Engineer: The target is a DUF167 domain-containing protein from the Patescibacteria group, with this sequence: MEQTTYIHVRVSTKGRSESIEKKKDTYYITVKEKPERGAANKRVREILAQTLHGNPKEFRLVKGGTSPSKTYLFTNHSHHEN

The starting antibody Fv, numbered sequentially along each chain, is: VH: DVQLQESGPSLVKPSQTLSLTCSVTGDSISTGQWSWIRKFPGNRLEYMGYVFSRGAKGYNPSLKSRISITRDTSKNQYYLDLNSVTTEDTATYYCANLNKDYWGQGTLVTVSA VL: DIVLTQSPATLSVTPGNSVSLSCRASQSVFSRLHWYQQKSHESPRLLIKAASQLVSGIPSRFSGSGSGTDFTLSINSVETEDFGMYFCQQVQLFPVTFGGGTKLEIK

The two are predicted to dock like this:
Amino acid sequence: MEQTTYIHVRVSTKGRSESIEKKKDTYYITVKEKPERGAANKRVREILAQTLHGNPKEFRLVKGGTSPSKTYLFTNHSHHEN
Amino acid sequence: DVQLQESGPSLVKPSQTLSLTCSVTGDSISTGQWSWIRKFPGNRLEYMGYVFSRGAKGYNPSLKSRISITRDTSKNQYYLDLNSVTTEDTATYYCANLNKDYWGQGTLVTVSA
Amino acid sequence: DIVLTQSPATLSVTPGNSVSLSCRASQSVFSRLHWYQQKSHESPRLLIKAASQLVSGIPSRFSGSGSGTDFTLSINSVETEDFGMYFCQQVQLFPVTFGGGTKLEIK
Repeated sequence: MEQTTYIHVRVSTKGRSESIEKKKDTYYITVKEKPERGAANKRVREILAQTLHGNPKEFRLVKGGTSPSKTYLFTNHSHHEN
Repeated sequence: DVQLQESGPSLVKPSQTLSLTCSVTGDSISTGQWSWIRKFPGNRLEYMGYVFSRGAKGYNPSLKSRISITRDTSKNQYYLDLNSVTTEDTATYYCANLNKDYWGQGTLVTVSA
Repeated sequence: DIVLTQSPATLSVTPGNSVSLSCRASQSVFSRLHWYQQKSHESPRLLIKAASQLVSGIPSRFSGSGSGTDFTLSINSVETEDFGMYFCQQVQLFPVTFGGGTKLEIK
């Protein structure tokens, strides 16, 4: 039912455009937000959710709060996705 | 009633840029994920990439150096540009919103000298 | 990239009989696997989402099962309208990938 995976992310902030690129086991995400913890993290979760066809709340930051290298826990609610 | 329709050339020469338009009616492209997917001869499907709110984009790494997906929300259209094409880019190209199971009818693009 | 391997490549069946189509993933996709049908000259149509959830409007003769790496699409009592291509799709890891397809044809 509920299953989890770790998602490794490298974040670039204050970008002119937004993007996501996967290299090996890491997602490289550029956002427009400043490096303030809440704003950039919220947008990163939105982009991950779109890319992995989930909801933002299924991605919980577990490592790297203010660091550009972050780890999210993705909770796979595949039977409850809508 | 939501409709997606691909438009653009059916024949492109090698080394040129393949450019397609997806026109969307019945829903707004300002939100949601809007994708390009292609089907090669022999029925192999390849996800090419997407554009998302505020113009955020994600591309299949196999195409990253050649692909651009952009949008114009005032026209409710989004676009595919694929640079430096070869005959291996011959395929039927679909625009799609996979989360809502919206698909265009597909347009065959042949890359030939 | 997650590779999805579908078998058989072609499946010939007499209408009224039942069939099962296989999709195997190169690594676990949990239950984040979808099934599509594509008939000649049509766009793909979603049949089953999340391995086993029948999409509204799809006939109940279609069903899906499996998790992890081994998935099955079953069609009970195949009808003539069911002939065409069937693809599995994983959405666990980017990029989204598709299986090579199974062609269901009349025997």

Analyst: Every structure and outcome here comes from computational prediction, with nothing measured in a lab.

Engineer: The first step combines heavy Arg54 to Asn with light Ala50 to Met. What happens?

Analyst: The pair brings a large predicted loss. Heavy Arg54, in CDR-H2, forms salt bridges with target Glu18 and Glu33 and lies against target Arg43, despite their like charges. Light Ala50, in CDR-L2, has no consistent contact. The variant cannot be placed on the target with confidence. Losing the salt bridges is a plausible cause, but the edits come together, so neither can take the blame alone. The starting design remains the running best.

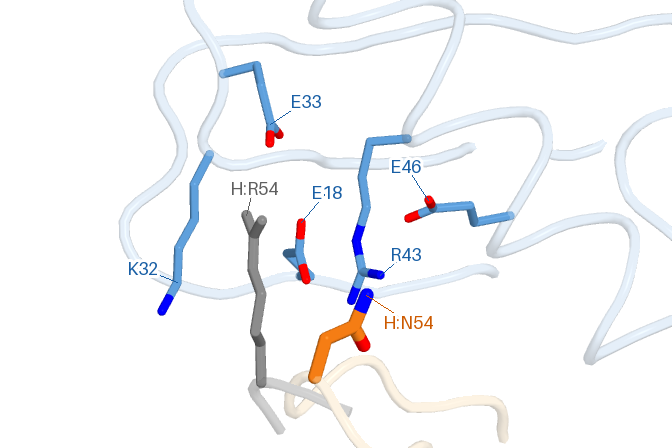
Heavy Arg54 to Asn, overlaid on the earlier pose near target Glu18, Glu33 and Arg43, with the old side chain gray, the new one orange and target residues blue. Only one of the repeated predictions is pictured each time, with dashes for its possible hydrogen bonds; the text follows the consensus of the predictions, so the two can differ.

Engineer: What about light Val91 to Ile?

Analyst: That design is predicted to bind more tightly. This CDR-L3 position rests against target His53 with either side chain. Isoleucine keeps valine's branched, nonpolar character and adds a carbon, so it may fill the space beside the ring better. The edit joins the running best.

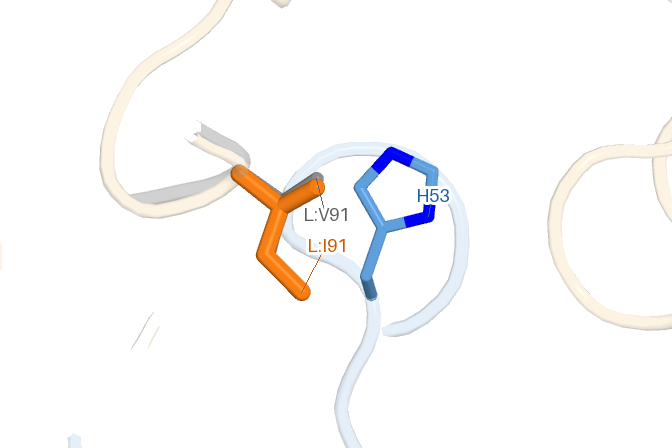
Light Val91 to Ile beside target His53.

Engineer: How does heavy Gly55 to Ala fare?

Analyst: It is a predicted loss, and we keep glycine. Both residues only graze target Glu18, so the contacts don't explain it. Glycine allows backbone angles that alanine disfavors, which could matter in this part of CDR-H2.

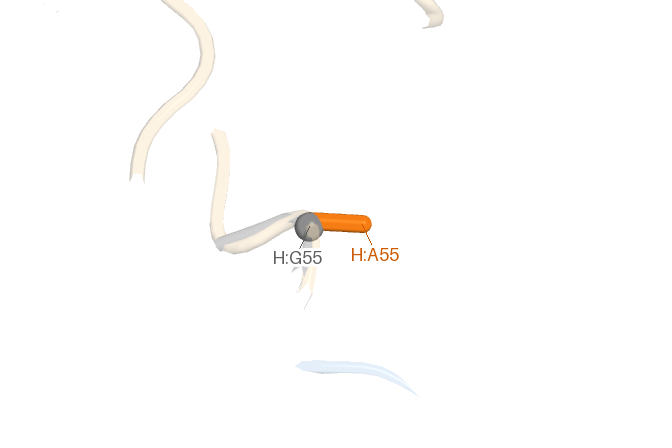
Heavy Gly55 to Ala, with no target residue near enough to draw.

Engineer: And heavy Asn99 to Arg, in CDR-H3?

Analyst: We get a predicted gain. Asparagine hydrogen bonds to target His53. Arginine lies against that histidine and hydrogen bonds to the backbone of target Ala49 and Gly54, while its own backbone bonds to target Asn82. Heavy Leu98 now meets target His53 too, and light Arg32 trades its bond to that residue's backbone for one to target Asn76. Arginine's reach and hydrogen bond donors seem well suited to the backbone where this target helix ends. It is carried forward.

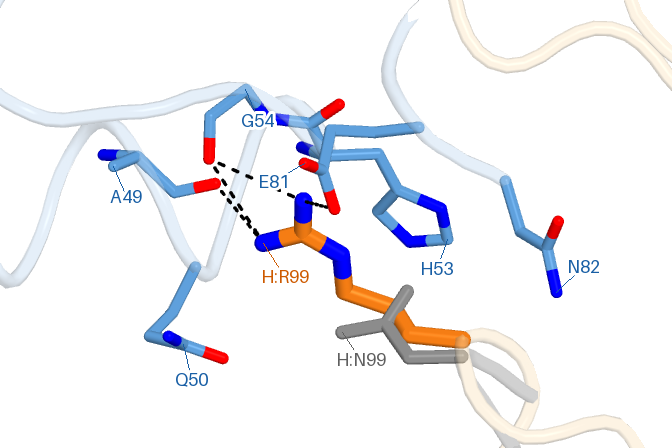
Heavy Asn99 to Arg among target Ala49, His53, Gly54 and Asn82.

Engineer: Staying there, what does heavy Arg99 to Ser do?

Analyst: The result is expected to be a weaker binder. Serine holds no lasting contact with the target. Heavy Gln33 also stops resting on target Gln50, and heavy Lys64 loses its contact and salt bridge with target Glu21. Together with the asparagine result, this suggests that a short polar side chain lacks the reach needed here. Arginine stays.

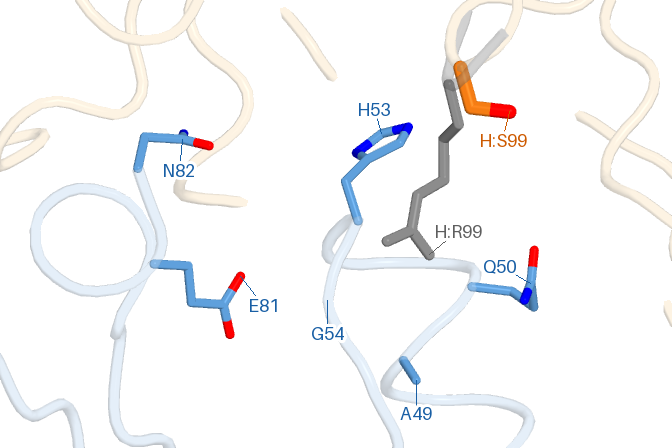
Heavy Arg99 to Ser near target Ala49, His53, Gly54 and Asn82.

Engineer: What comes of light Arg32 to Tyr?

Analyst: It is predicted to bind far more weakly. In CDR-L1, the arginine lies across target Phe74 and Asn76, hydrogen bonding to Asn76 and the backbone of target Leu52. Tyrosine sits against target Asn76 and Ser78 without those bonds. Light Phe94 gains a backbone bond to target Lys22, while heavy Lys64 lets go of target Glu21. A rigid ring probably cannot reproduce arginine's mix of flexible reach and hydrogen bonding, and the running best is unchanged.

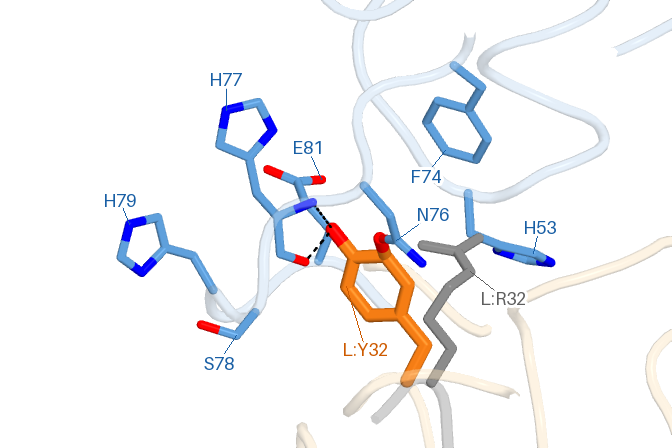
Light Arg32 to Tyr near target Phe74, Asn76 and Ser78.

Engineer: Next is heavy Phe52 to Trp, in CDR-H2.

Analyst: This gives a large predicted loss. Phenylalanine sits against Arg43 and Gln50 on the target helix. Tryptophan keeps those, adds target Glu46 and Ile47, and hydrogen bonds to Gln50. However, heavy Leu98 leaves target His53, and light Arg32 switches from target Asn76 back to the His53 backbone. The bigger ring may shift the way the antibody sits, so extra local contact need not mean a better interface. The edit is dropped.

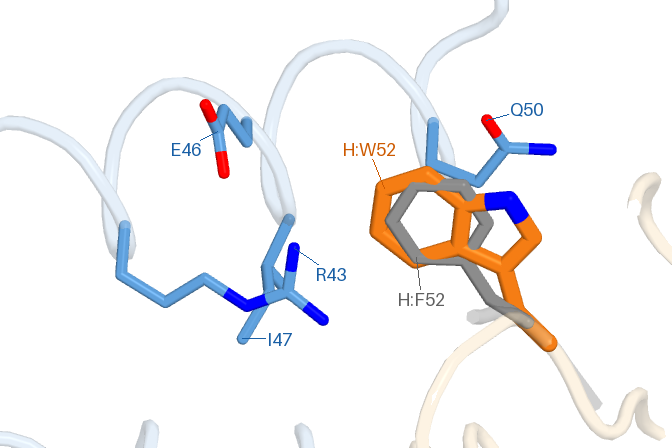
Heavy Phe52 to Trp against target Arg43, Glu46, Ile47 and Gln50.

Engineer: How about heavy Gly58 to Val, in the same loop?

Analyst: That is expected to be a much weaker binder, so glycine stays. Glycine only brushes target Ile20, whereas valine presses against it. Heavy Tyr50 gains a bond to the backbone of target Thr51, and heavy Phe52 reaches target Ile47. Meanwhile, heavy Gln33 loses a hydrogen bond and its packing with target Gln50, and light Arg32 loses its bond to target Asn76. Neighboring heavy Lys57 pairs backbone to backbone with the target's Glu18 and Ile20, and a branched side chain may crowd that close approach.

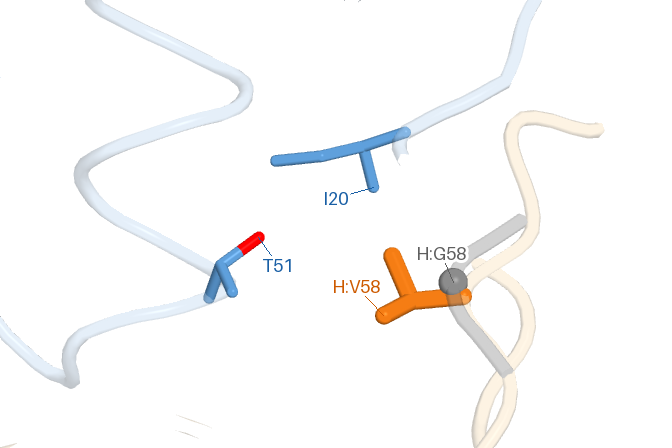
Heavy Gly58 to Val beside target Ile20 and Thr51.

Engineer: What is the effect of light Arg32 to Gly?

Analyst: Binding is predicted to weaken. The arginine's contacts with target Leu52, Phe74 and Asn76 give way to a backbone bond to target Ser78. Light Gln92 moves its hydrogen bond from target Thr5 to Asn76, heavy Leu98 comes off target His53, and heavy Phe52 and Lys57 pick up target Glu46 and Ser19, respectively. Since neither tyrosine nor glycine matches it, arginine's own chemistry appears to matter, and we keep it.

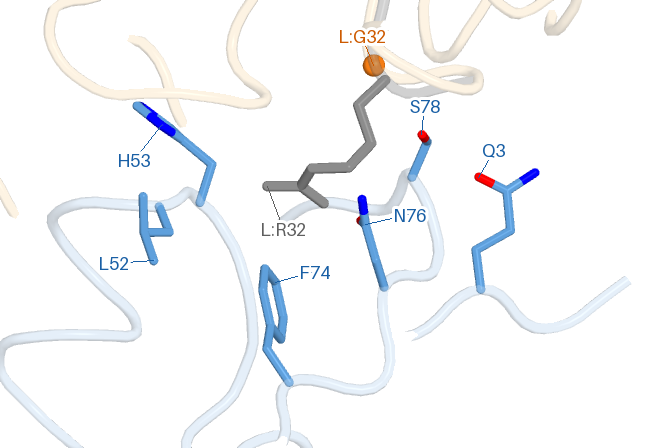
Light Arg32 to Gly near target Leu52, Phe74, Asn76 and Ser78.

Engineer: And light Phe94 to Tyr?

Analyst: Predicted binding is essentially unchanged. Either ring in this CDR-L3 position nestles against target Tyr27 and Thr51, and the tyrosine variant adds a backbone bond to target Lys22. The shared ring probably does the work, with the hydroxyl merely tolerated. The running best keeps phenylalanine.

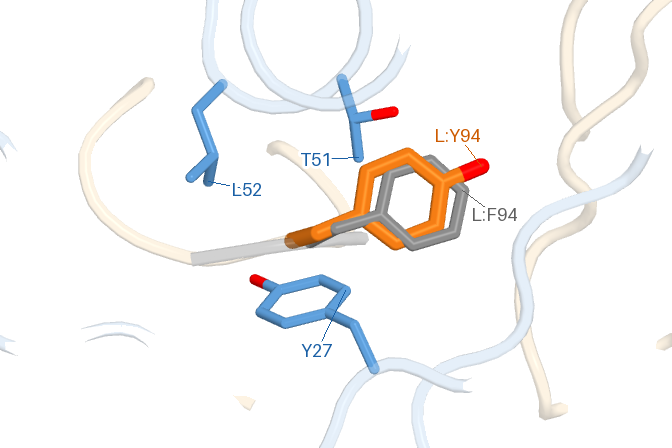
Light Phe94 to Tyr against target Tyr27 and Thr51.

Engineer: This step pairs heavy Asp101 to Thr with light Ser31 to His. How does it go?

Analyst: There is no clear predicted gain or loss. Heavy position 101, in CDR-H3, only skims target Asn82 with either residue. Light Ser31, in CDR-L1, has faint contact with target Met1 and Gln3, and histidine has nothing consistent. Both positions seem peripheral in this design, and neither edit is kept.

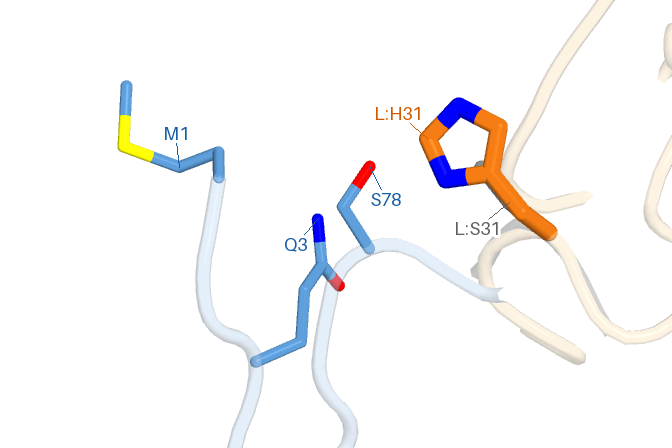
Light Ser31 to His near target Met1, Gln3 and Ser78.

Engineer: What happens with heavy Phe52 to Asn?

Analyst: The predicted loss is large. The ring that lay against target Arg43 and Gln50 is gone, and no reliable binding arrangement emerges. A small polar amide probably offers too little nonpolar surface for this face of the helix. The running best stands.

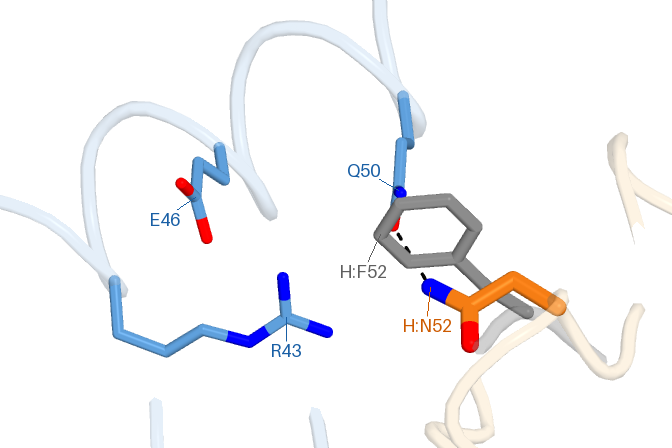
Heavy Phe52 to Asn near target Arg43, Glu46 and Gln50.

Engineer: And heavy Phe52 to Met, together with light Leu93 to Asp?

Analyst: This design is expected to be a stronger binder. Methionine lies against target Ile47 and Gln50, where phenylalanine met Arg43 and Gln50. In CDR-L3, leucine hardly reaches target Tyr27 and Leu52, but aspartate forms a salt bridge with target Lys22 and a hydrogen bond to Tyr27. The gain comes even though heavy Gln33 loses a bond to target Gln50 and heavy Lys64 leaves target Glu21.

Methionine is nonpolar, unlike asparagine, and slimmer than tryptophan, which may suit the helix, while aspartate complements a nearby positive charge. Neither edit appears alone, so the credit cannot be divided. Both enter the running best.

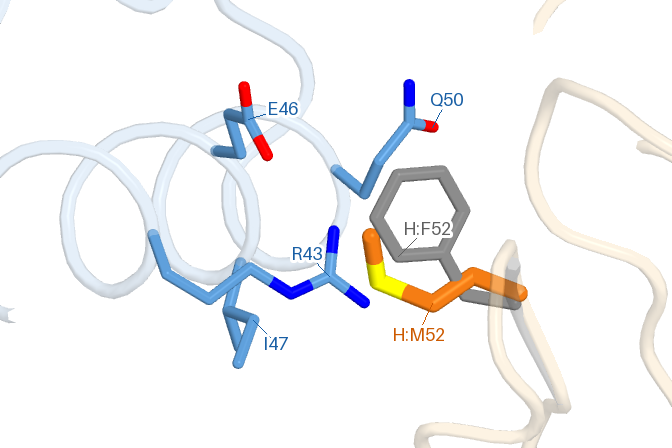
Heavy Phe52 to Met against target Arg43, Ile47 and Gln50.

Engineer: What does heavy Leu98 to Lys do?

Analyst: It is predicted to bind more weakly. Leucine, in CDR-H3, rests on target His53. Lysine keeps that contact and also touches and hydrogen bonds to target Gln50. However, heavy Gln33 no longer packs against Gln50, and heavy Arg99 loses target His53 and its bond to the Ala49 backbone. A long, positive side chain may displace the arginine next door. Leucine is retained.

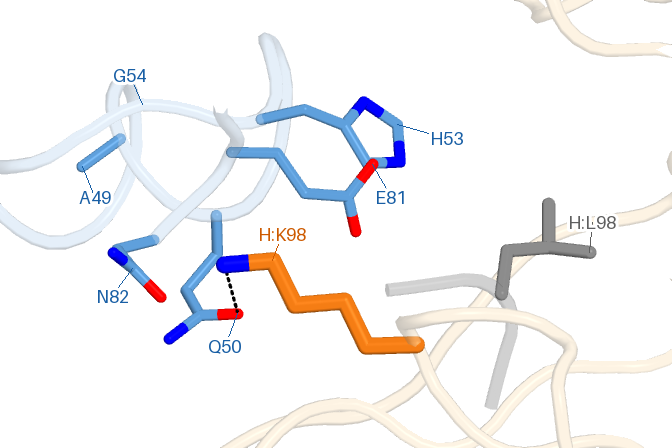
Heavy Leu98 to Lys near target Ala49, Gln50 and His53.

Engineer: How about heavy Asp101 to Gln?

Analyst: The prediction hardly moves. Glutamine, like aspartate, makes only glancing contact with target Asn82. As the threonine variant also suggests, the negative charge seems to matter little here. Aspartate stays.

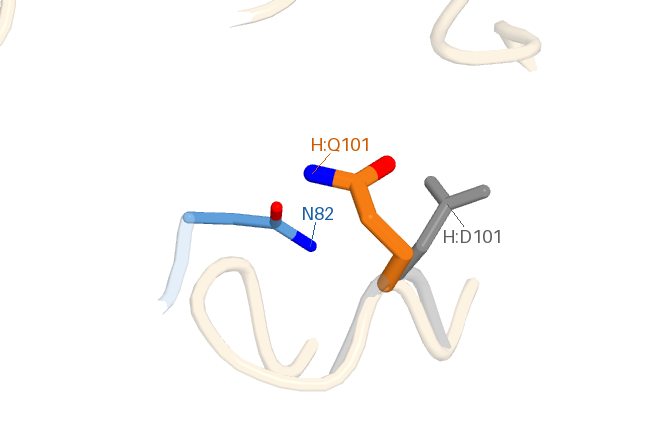
Heavy Asp101 to Gln near target Asn82.

Engineer: And light Gln53 to Thr, in CDR-L2?

Analyst: It is expected to bind about equally well. Glutamine hydrogen bonds to the backbone of target Ser78 and leans on target His79, while the shorter threonine just grazes His79. These contacts near the end of the target chain apparently contribute little. The edit is not adopted.

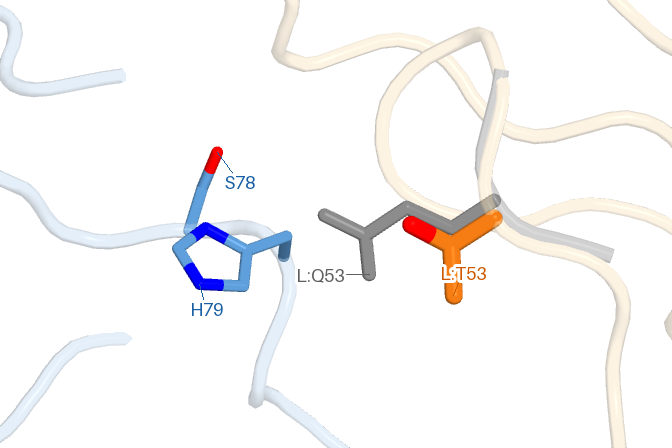
Light Gln53 to Thr beside target Ser78 and His79.

Engineer: What about heavy Tyr50 to Phe with light Ser31 to Thr?

Analyst: Together they leave predicted binding much as it is. In CDR-H2, phenylalanine keeps tyrosine's packing against target Ile20 and Thr51 but loses the hydrogen bond to Thr51. Light Thr31 retains serine's backbone bond to target Gln3 and adds side-chain bonding and packing there. Heavy Lys64 regains its salt bridge with target Glu21, and heavy Arg99 loses its backbone bond to target Asn82. The edits could each be neutral or could cancel out. Neither is carried forward.

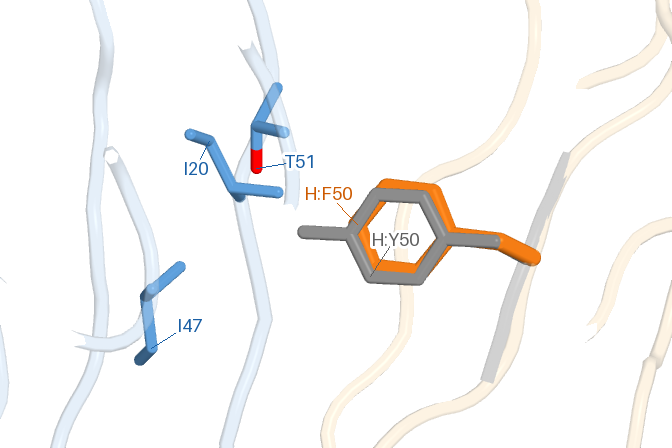
Heavy Tyr50 to Phe near target Ile20, Ile47 and Thr51.

Engineer: Which design comes out best overall?

Analyst: The one carrying heavy Phe52 to Met, heavy Asn99 to Arg, light Val91 to Ile and light Leu93 to Asp. It is predicted to bind far more tightly than the start, with a confidently modelled interface. Its sequence is: VH: DVQLQESGPSLVKPSQTLSLTCSVTGDSISTGQWSWIRKFPGNRLEYMGYVMSRGAKGYNPSLKSRISITRDTSKNQYYLDLNSVTTEDTATYYCANLRKDYWGQGTLVTVSA VL: DIVLTQSPATLSVTPGNSVSLSCRASQSVFSRLHWYQQKSHESPRLLIKAASQLVSGIPSRFSGSGSGTDFTLSINSVETEDFGMYFCQQIQDFPVTFGGGTKLEIK

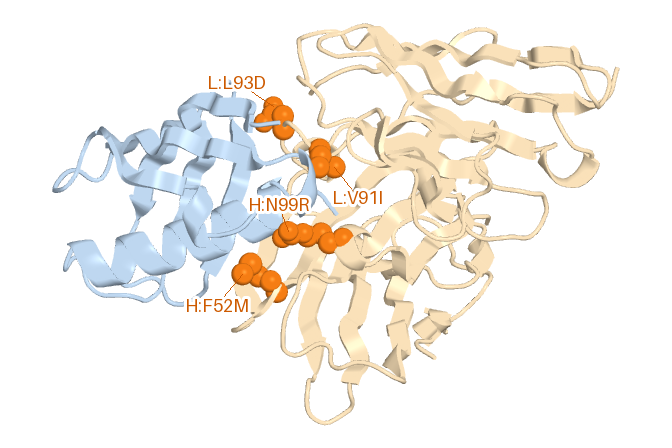
The whole final complex, with the target pale blue, the binder pale orange and side chains that differ from the start as orange spheres.

Engineer: So what does this target want from a binder?

Analyst: The predictions favor nonpolar packing around the target's helix and His53, flanked by polar anchors. That means heavy Leu98 and light Ile91 against target His53, a medium-sized hydrophobic residue at heavy 52 beside target Gln50, and aromatic rings at heavy 50 and light 94 around target Thr51. Arginines are favored at heavy 99 and light 32, where they reach the target's backbone. Heavy Arg54 near target Glu18 and Glu33 and light Asp93 near target Lys22 supply complementary charges, though each is changed only alongside another edit.

The predictions also favor glycines at heavy 55 and 58, around the backbone pairing of heavy Lys57. They disfavor tryptophan or asparagine at heavy 52, lysine at heavy 98, short polar residues at heavy 99, and tyrosine or glycine at light 32. Heavy 101, light 31 and light 53 look more forgiving. Above all, they argue against adding a local contact at the expense of those already holding the interface together.